Designing a minibinder against nitrate reductase

The binder covers a surface made mostly of beta strands, where hydrophobic side chains lie among polar and charged ones. The target is nitrate reductase from Alcaligenaceae, and the sequence used may be a single domain of it.

Target sequence: MAGESNHGKSYQHLRVAMRIASLLVRTGNMIEAEQAVSAIPGVEIHARDEKSGTLLVTVEDGEGYAVADSLSAISLAKPVLCATLIYEHTEELPEPMGA

The starting design is a helical minibinder of 94 residues: SRRELKMLAILGAVIAAFIEGNPELFLLVLEAFGKLYAEIYKENKEEADELLKEIEDFLYEFFKKSPKFSEKEWSEFWKEIKKEIEKQIKKLEQ

Co-folded model of the target and the binder:
């Protein structure tokens, strides 16, 4: 009888992926929309166009918050008429962007 | 670094808006990119100059691989980026 012994394998750790997205947020009330989306974790406003009621925002992963959850929160905010994903990037840590 | 990820996301939006041919979106996202670059320029002009060369090289390789875009379209795209960067830097130096 031949037994095959398993040698120990290193425990694999889940790699954390850093996701960031840019969105176009449409609103009828710029002041309320800025307040609402700025309160959502990982969201930052980068540009405003008052004429069209448009905000350009980025949403990124962080400790205790994820892009998917923040996107849902933006879409559900009362002053937000719609939010359109423009671009998304996923980077696996620890690979830095632009090195 | 979070600053670099934000730059990439906004640069990606500039590319997407250019490909789509949406001039209002292109101007909006281009302005955001230019402001971010100008912030880096304010902190370290030499580092900003090197970063811009890296961005140009990266974008050119992307455009060169795309069958949809000509050298003329690359030249127009890059010209618009440089124009916005110069505009935002001038605002800082008023």
């Amino acid at each position: 009888m031949a037994g095959e012994s398993n040698h120990g394998k290193s425990y694999q750790h889940l790699r954390v992926a850093m996701r960031i997205a840019s969105l176009l947020v449409r609103t009828g009330n710029m002041i309320e929309a800025e307040q609402a989306v700025s309160a959502i974790p990982g969201v930052e406003i980068h540009a405003r166009d008052e004429k069209s009621g448009t905000l350009l925002v980025t949403v990124e992963d962080g400790e205790g918050y994820a892009v998917a959850d923040s996107l849902s929160a933006i879409s559900l905010a009362k002053p937000v008429l719609c939010a359109t994903l423009i671009y998304e990037h996923t980077e696996e840590l620890p690979e830095p962007m632009g090195a | 670094s979070r600053r670099e990820l934000k730059m990439l996301a906004i640069l990606g939006a500039v590319i997407a808006a250019f490909i789509e041919g949406n001039p209002e979106l292109f101007l909006l996202v281009l302005e955001a990119f230019g402001k971010l670059y100008a912030e880096i320029y304010k902190e370290n002009k030499e580092e900003a100059d090197e970063l811009l060369k890296e961005i140009e090289d990266f974008l050119y390789e992307f455009f060169k691989k795309s069958p949809k875009f000509s050298e003329k379209e690359w030249s127009e795209f890059w010209k618009e980026i440089k124009k916005e960067i110069e505009k935002q830097i001038k605002k800082l130096e008023q």

Nothing here was measured; all structures and binding effects are computed predictions. Each round makes swaps in the baseline, the best binder so far, and is compared with it.

What comes of L8I/A16Y/F58K? In the binder's first helix, L8 rests against target H89 and A16 grazes target I86, while F58, in the third helix, has no steady target contact. The modelled interaction gets much stronger, and all three swaps enter the baseline. I8 still meets H89, Y16 lies against I86, and binder R2 gains target M18. Tyrosine may fill space that alanine left open, though no swap can be credited separately.

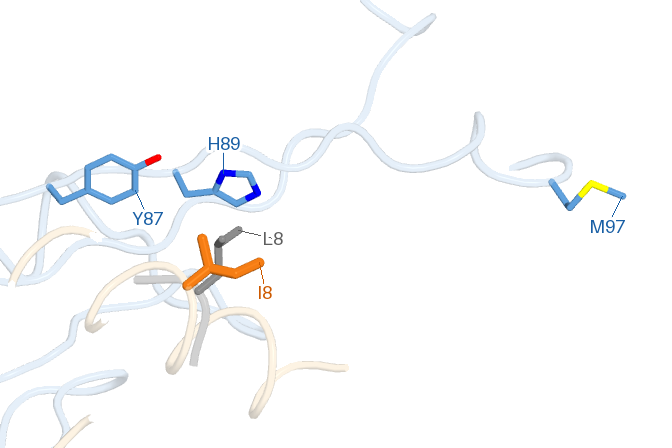
L8I near target Y87, H89 and M97, with the old side chain gray, the new one orange and target residues blue. The close-ups each come from a single predicted structure, whose polar contacts are dashed; the text counts only contacts that most of the models share.

How does A13I fare? Binder A13, in the first helix, touches target I86. The modelled interaction weakens, so alanine stays. Isoleucine reaches target S22, L24 and L56 as well as I86, while binder I8 shifts from target H89 to Y87. The added bulk may nudge the helix out of place, costing more than the new contacts return.

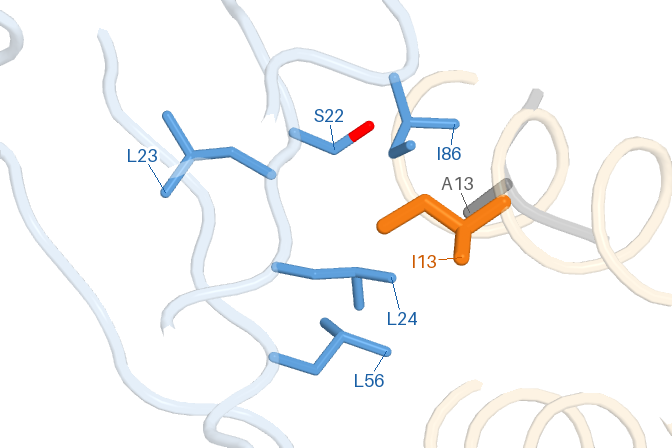
A13I with target S22, L23, L24, L56 and I86.

What happens with K6R/G12E/L28Y? Binder K6 touches target I20 and forms a salt bridge with target E44, G12 skims target I86 and Y87, and L28, in the second helix, meets target A47. The result is a far weaker modelled interaction, and the swaps are dropped. The binder cannot be placed reliably, so contacts offer no explanation.

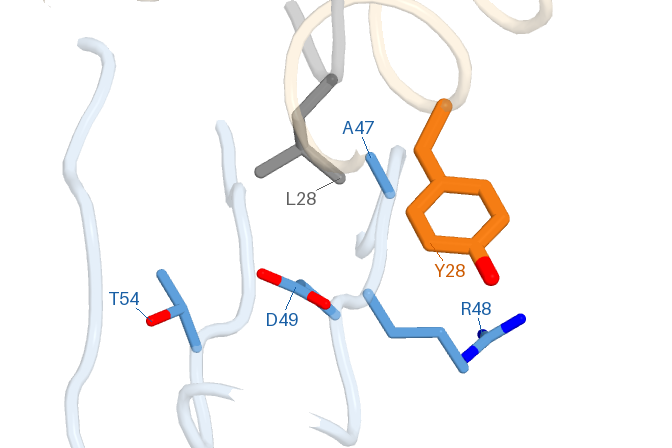
L28Y beside target A47, R48, D49 and T54.

What about L5Y/I8H/I10L, all in the first helix? Binder L5 lies against target M18, I20 and E91, I8 against target H89, and I10 against target H46 and T58. The modelled interaction weakens sharply, leaving the baseline as it was. No dependable bound arrangement emerges. Reshaping these hydrophobic side chains together may spoil the helix's fit, but the cause cannot be narrowed down.

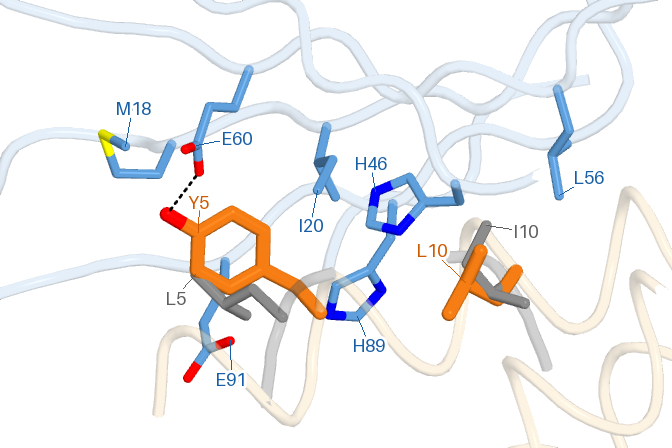
L5Y and I10L among target M18, I20, H46, L56, E60, H89 and E91.

Where does V29A/F63K lead? Binder V29, in the second helix, contacts target L56, and F63, in the third, has no lasting target contact. The modelled interaction is about as strong as before, and neither swap is kept. A29 only brushes L56, suggesting that close packing here is not essential.

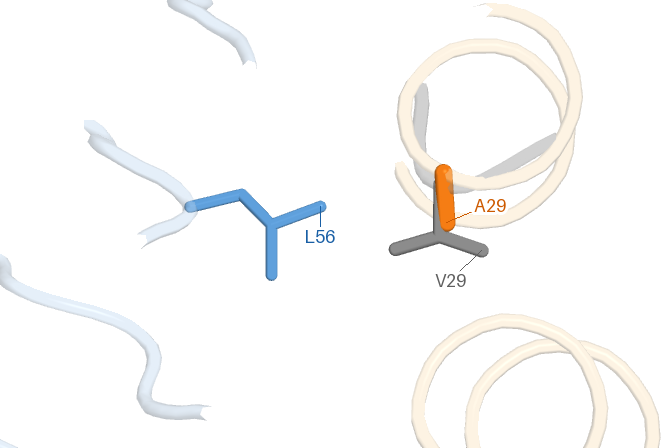
V29A next to target L56.

What does L25R/L36M do to the second helix? Binder L25 sits against target L24, and L36 just reaches target H46. The modelled interaction gets weaker, and both leucines remain. R25 still touches L24 and M36 settles against H46, but binder R2 loses target M18. A charged arginine may be a poorer partner for the target's leucine, although the methionine could share responsibility.

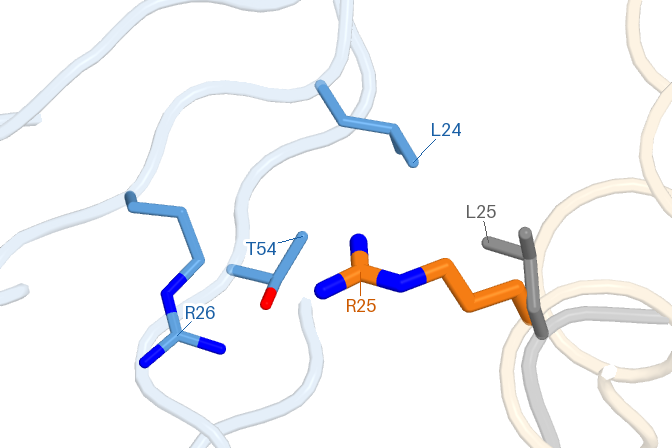
L25R near target L24, R26 and T54.

How does the design respond to A9I/I10M? In the first helix, A9 touches target I20 and makes a backbone hydrogen bond to target S22, while I10 meets target H46 and T58. The modelled interaction becomes much weaker, and the pair is discarded. With no trustworthy placement to inspect, one possibility is that a branched side chain at position 9 obstructs the helix's close approach to the strand.

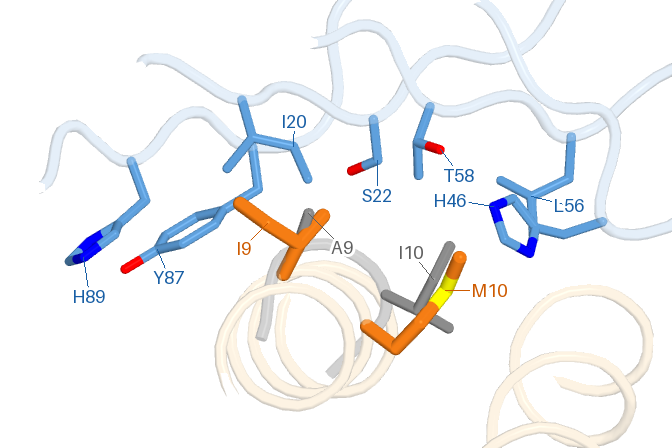
A9I and I10M with target I20, S22, H46, L56, T58, Y87 and H89.

What is the effect of L28A? Binder L28 leans on target A47. The modelled interaction grows much stronger, and A28 joins the baseline. Alanine only grazes target A47 and R48, but the first helix's contacts rearrange. Binder K6 gains target T58 and a salt bridge with target E60, I8 trades target H89 for Y87, and A13 loses target I86. Leucine was probably acting as a wedge, whose removal lets the binder seat differently.

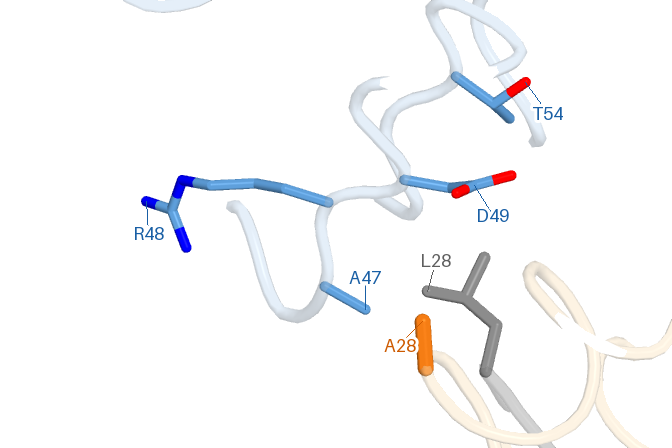
L28A beside target A47, R48, D49 and T54.

What follows from L52K? Binder L52, in the third helix, makes no steady contact with the target. The modelled interaction is essentially unchanged, and the baseline keeps leucine. Lysine finds no target partner either, which probably explains why its charge matters so little.

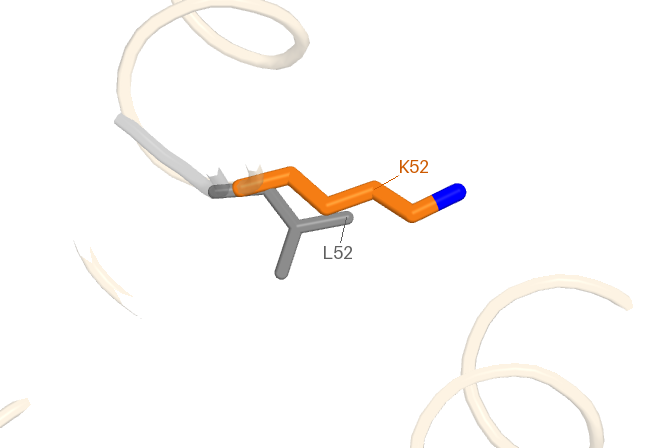
L52K, with no target residue close enough to be drawn.

How does K6L/A9L/A32D turn out? Binder K6 now forms salt bridges with target E44 and E60 and touches target I20, H46 and T58. A9 meets target I20, S22 and Y87, and A32, in the second helix, faces target H46. A much weaker modelled interaction rules out this set. The binder's placement is uncertain. Leucine cannot form lysine's salt bridges, and replacing the alanines may cause crowding, but these effects cannot be separated.

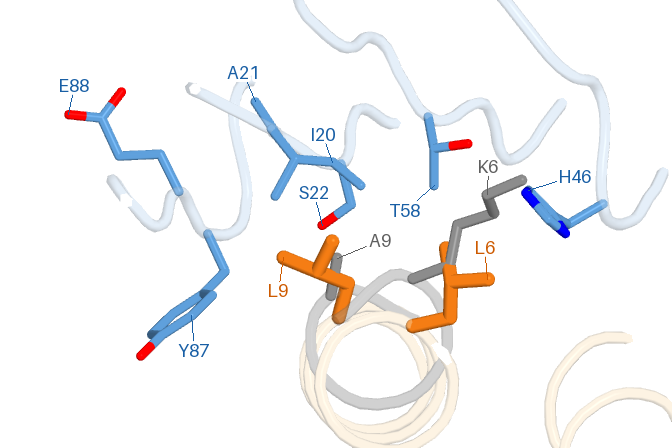
A9L and K6L among target I20, A21, S22, H46, T58, Y87 and E88.

What happens with G12M/E24S? Binder G12 lightly touches target I86, while E24, in the second helix, forms a salt bridge with target K51. The modelled interaction strengthens, and both swaps are carried forward. M12 lies against target Y87. S24 still touches K51 and hydrogen-bonds to target D49, binder L25 gains a backbone hydrogen bond to D49, and K6 loses target T58. Methionine's contact with an aromatic ring, a closer approach allowed by the short serine, or both could account for the gain.

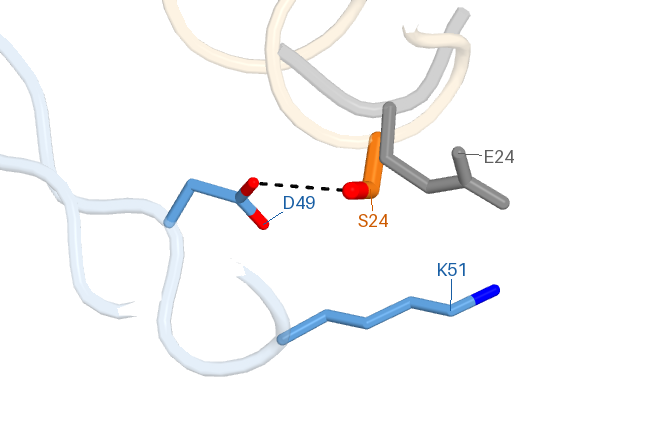
E24S with target D49 and K51.

What does A32L do? Binder A32 rests against target H46. The modelled interaction is far weaker, so alanine is retained. No reliable complex is predicted. Since this swap comes alone, the loss belongs to position 32, where there is probably too little room for leucine beside the histidine.

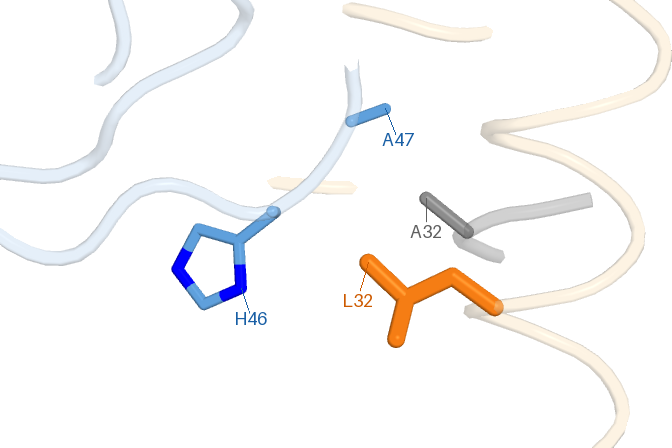
A32L next to target H46 and A47.

Where does N22E/L36V take the design? Binder N22, in a loop, skims target D49 and S52, and L36 now has no consistent target contact. The modelled interaction gets stronger, making this the new baseline. E22 forms a salt bridge with target R26, V36 finds no steady partner, and binder L5 and K6 both lose target I20. The new charge pair is a plausible contributor, but is not tested apart from the valine.

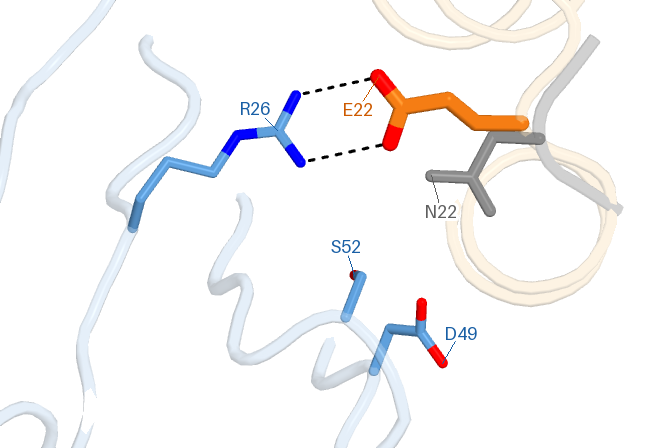
N22E near target R26, D49 and S52.

What comes of A9Y/A28V? Binder A9 touches target Y87 and has its backbone hydrogen bond to target S22, and A28 now meets target D49. The modelled interaction weakens greatly, and both alanines stay. Y9 spreads across target I20, S22, T58, Y87 and H89 but loses the hydrogen bond, while V28 contacts target A47, R48 and D49. Binder L5 loses target H89 and I8 loses target Y87, suggesting that the larger side chains prop the helix away.

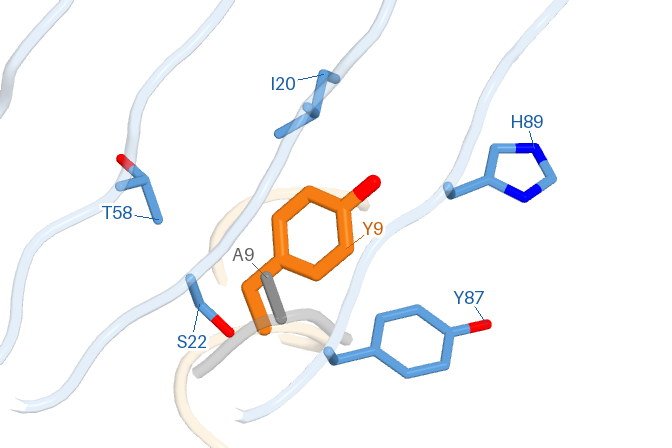
A9Y among target I20, S22, T58, Y87 and H89.

And A9V/I10L? Binder A9 again starts against target S22 and Y87, with I10 against target H46 and L56. The modelled interaction comes out weaker, and the baseline stands. V9 keeps the backbone hydrogen bond and adds target I20 and A21, and L10 adds target T58. However, binder I8 loses target Y87 and A13 loses target L56. Even modest changes of shape here seem to disturb the neighbours.

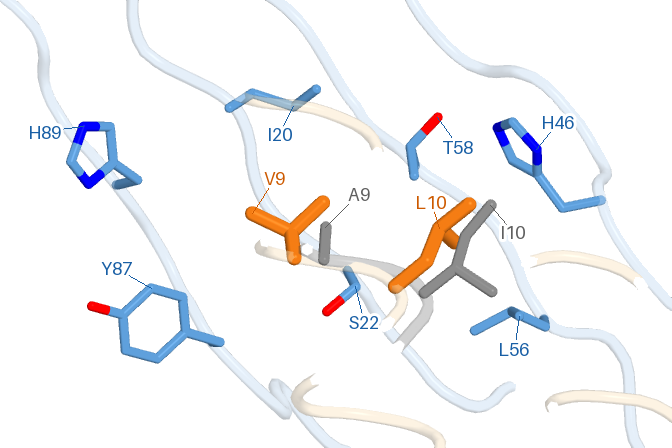
A9V and I10L with target I20, S22, H46, L56, T58, Y87 and H89.

How does E22D/V29T fare? Binder E22 pairs with target R26, and V29 touches target L56. The modelled interaction holds about level, and neither swap is adopted. T29, similar in shape to valine, still meets L56. The shorter D22 loses the salt bridge and sits near the like charge of target D49. The contacts do not explain why this costs so little, which casts doubt on the bridge's importance.

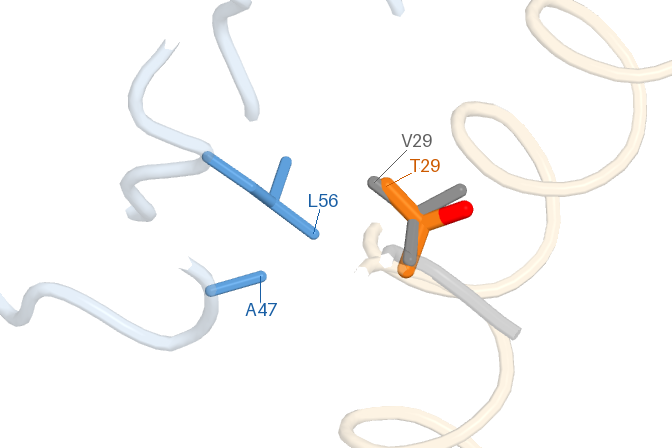
V29T beside target A47 and L56.

What is the effect of R2H/A9N/L25Q? Binder R2 touches target M18 and forms a salt bridge with target E60. A9 meets target S22 and Y87, and L25 lies against target L24 and T54, with a backbone hydrogen bond to target D49. The modelled interaction gets much weaker, and the swaps are set aside. H2, N9 and Q25 hydrogen-bond to target E60, S22 and T54 respectively. Yet binder positions 2 and 6 lose their salt bridges to E60, positions 8 and 9 lose Y87, and position 25 loses L24. The new hydrogen bonds apparently cannot replace the lost charge pairing and hydrophobic contact.

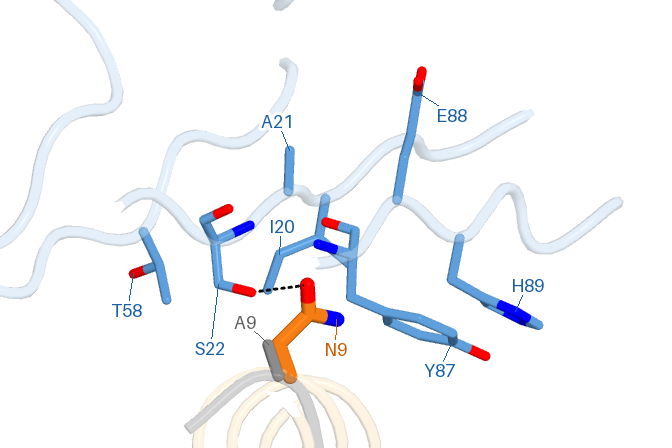
A9N among target I20, A21, S22, T58, Y87, E88 and H89.

The best design overall carries L8I/G12M/A16Y/N22E/E24S/L28A/L36V/F58K. Its modelled interaction is much stronger than the starting design's, and its interface is predicted with confidence.

Final sequence: SRRELKMIAILMAVIYAFIEGEPSLFLAVLEAFGKVYAEIYKENKEEADELLKEIEDKLYEFFKKSPKFSEKEWSEFWKEIKKEIEKQIKKLEQ

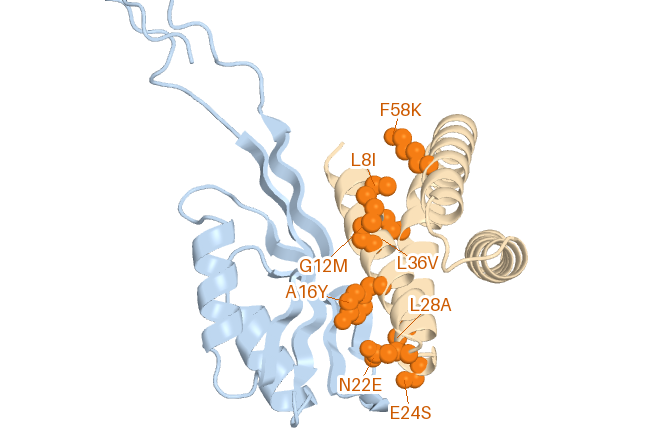
The whole final complex, with the target pale blue, the binder pale orange and side chains that differ from the start as orange spheres.

What does this target want from a binder? The predictions favor two helices laying hydrophobic side chains across its strands. On the first, binder L5 meets target M18 and H89, I8 and M12 meet target Y87, I10 meets target H46 and L56, and the aromatic Y16 covers target L24 and I86. On the second, L25 meets target L24 and T54, and the more tolerant position 29 meets target L56. Around this patch, the favored design sets positive R2 and K6 against target E60, with K6 also reaching target E44, and uses S24 to hydrogen-bond to target D49. Binder E22 pairs with target R26, though that bridge appears dispensable.

The predictions also favor alanine where the helices approach closely. Single swaps support this at binder positions 13, 28 and 32. Every replacement of A9, whose backbone bonds to target S22, accompanies a weaker modelled interaction, though always alongside other swaps. They argue against adding bulk at these sites, even when it brings extra contacts, and suggest caution about giving up the positive charges at positions 2 and 6 or making position 25 polar.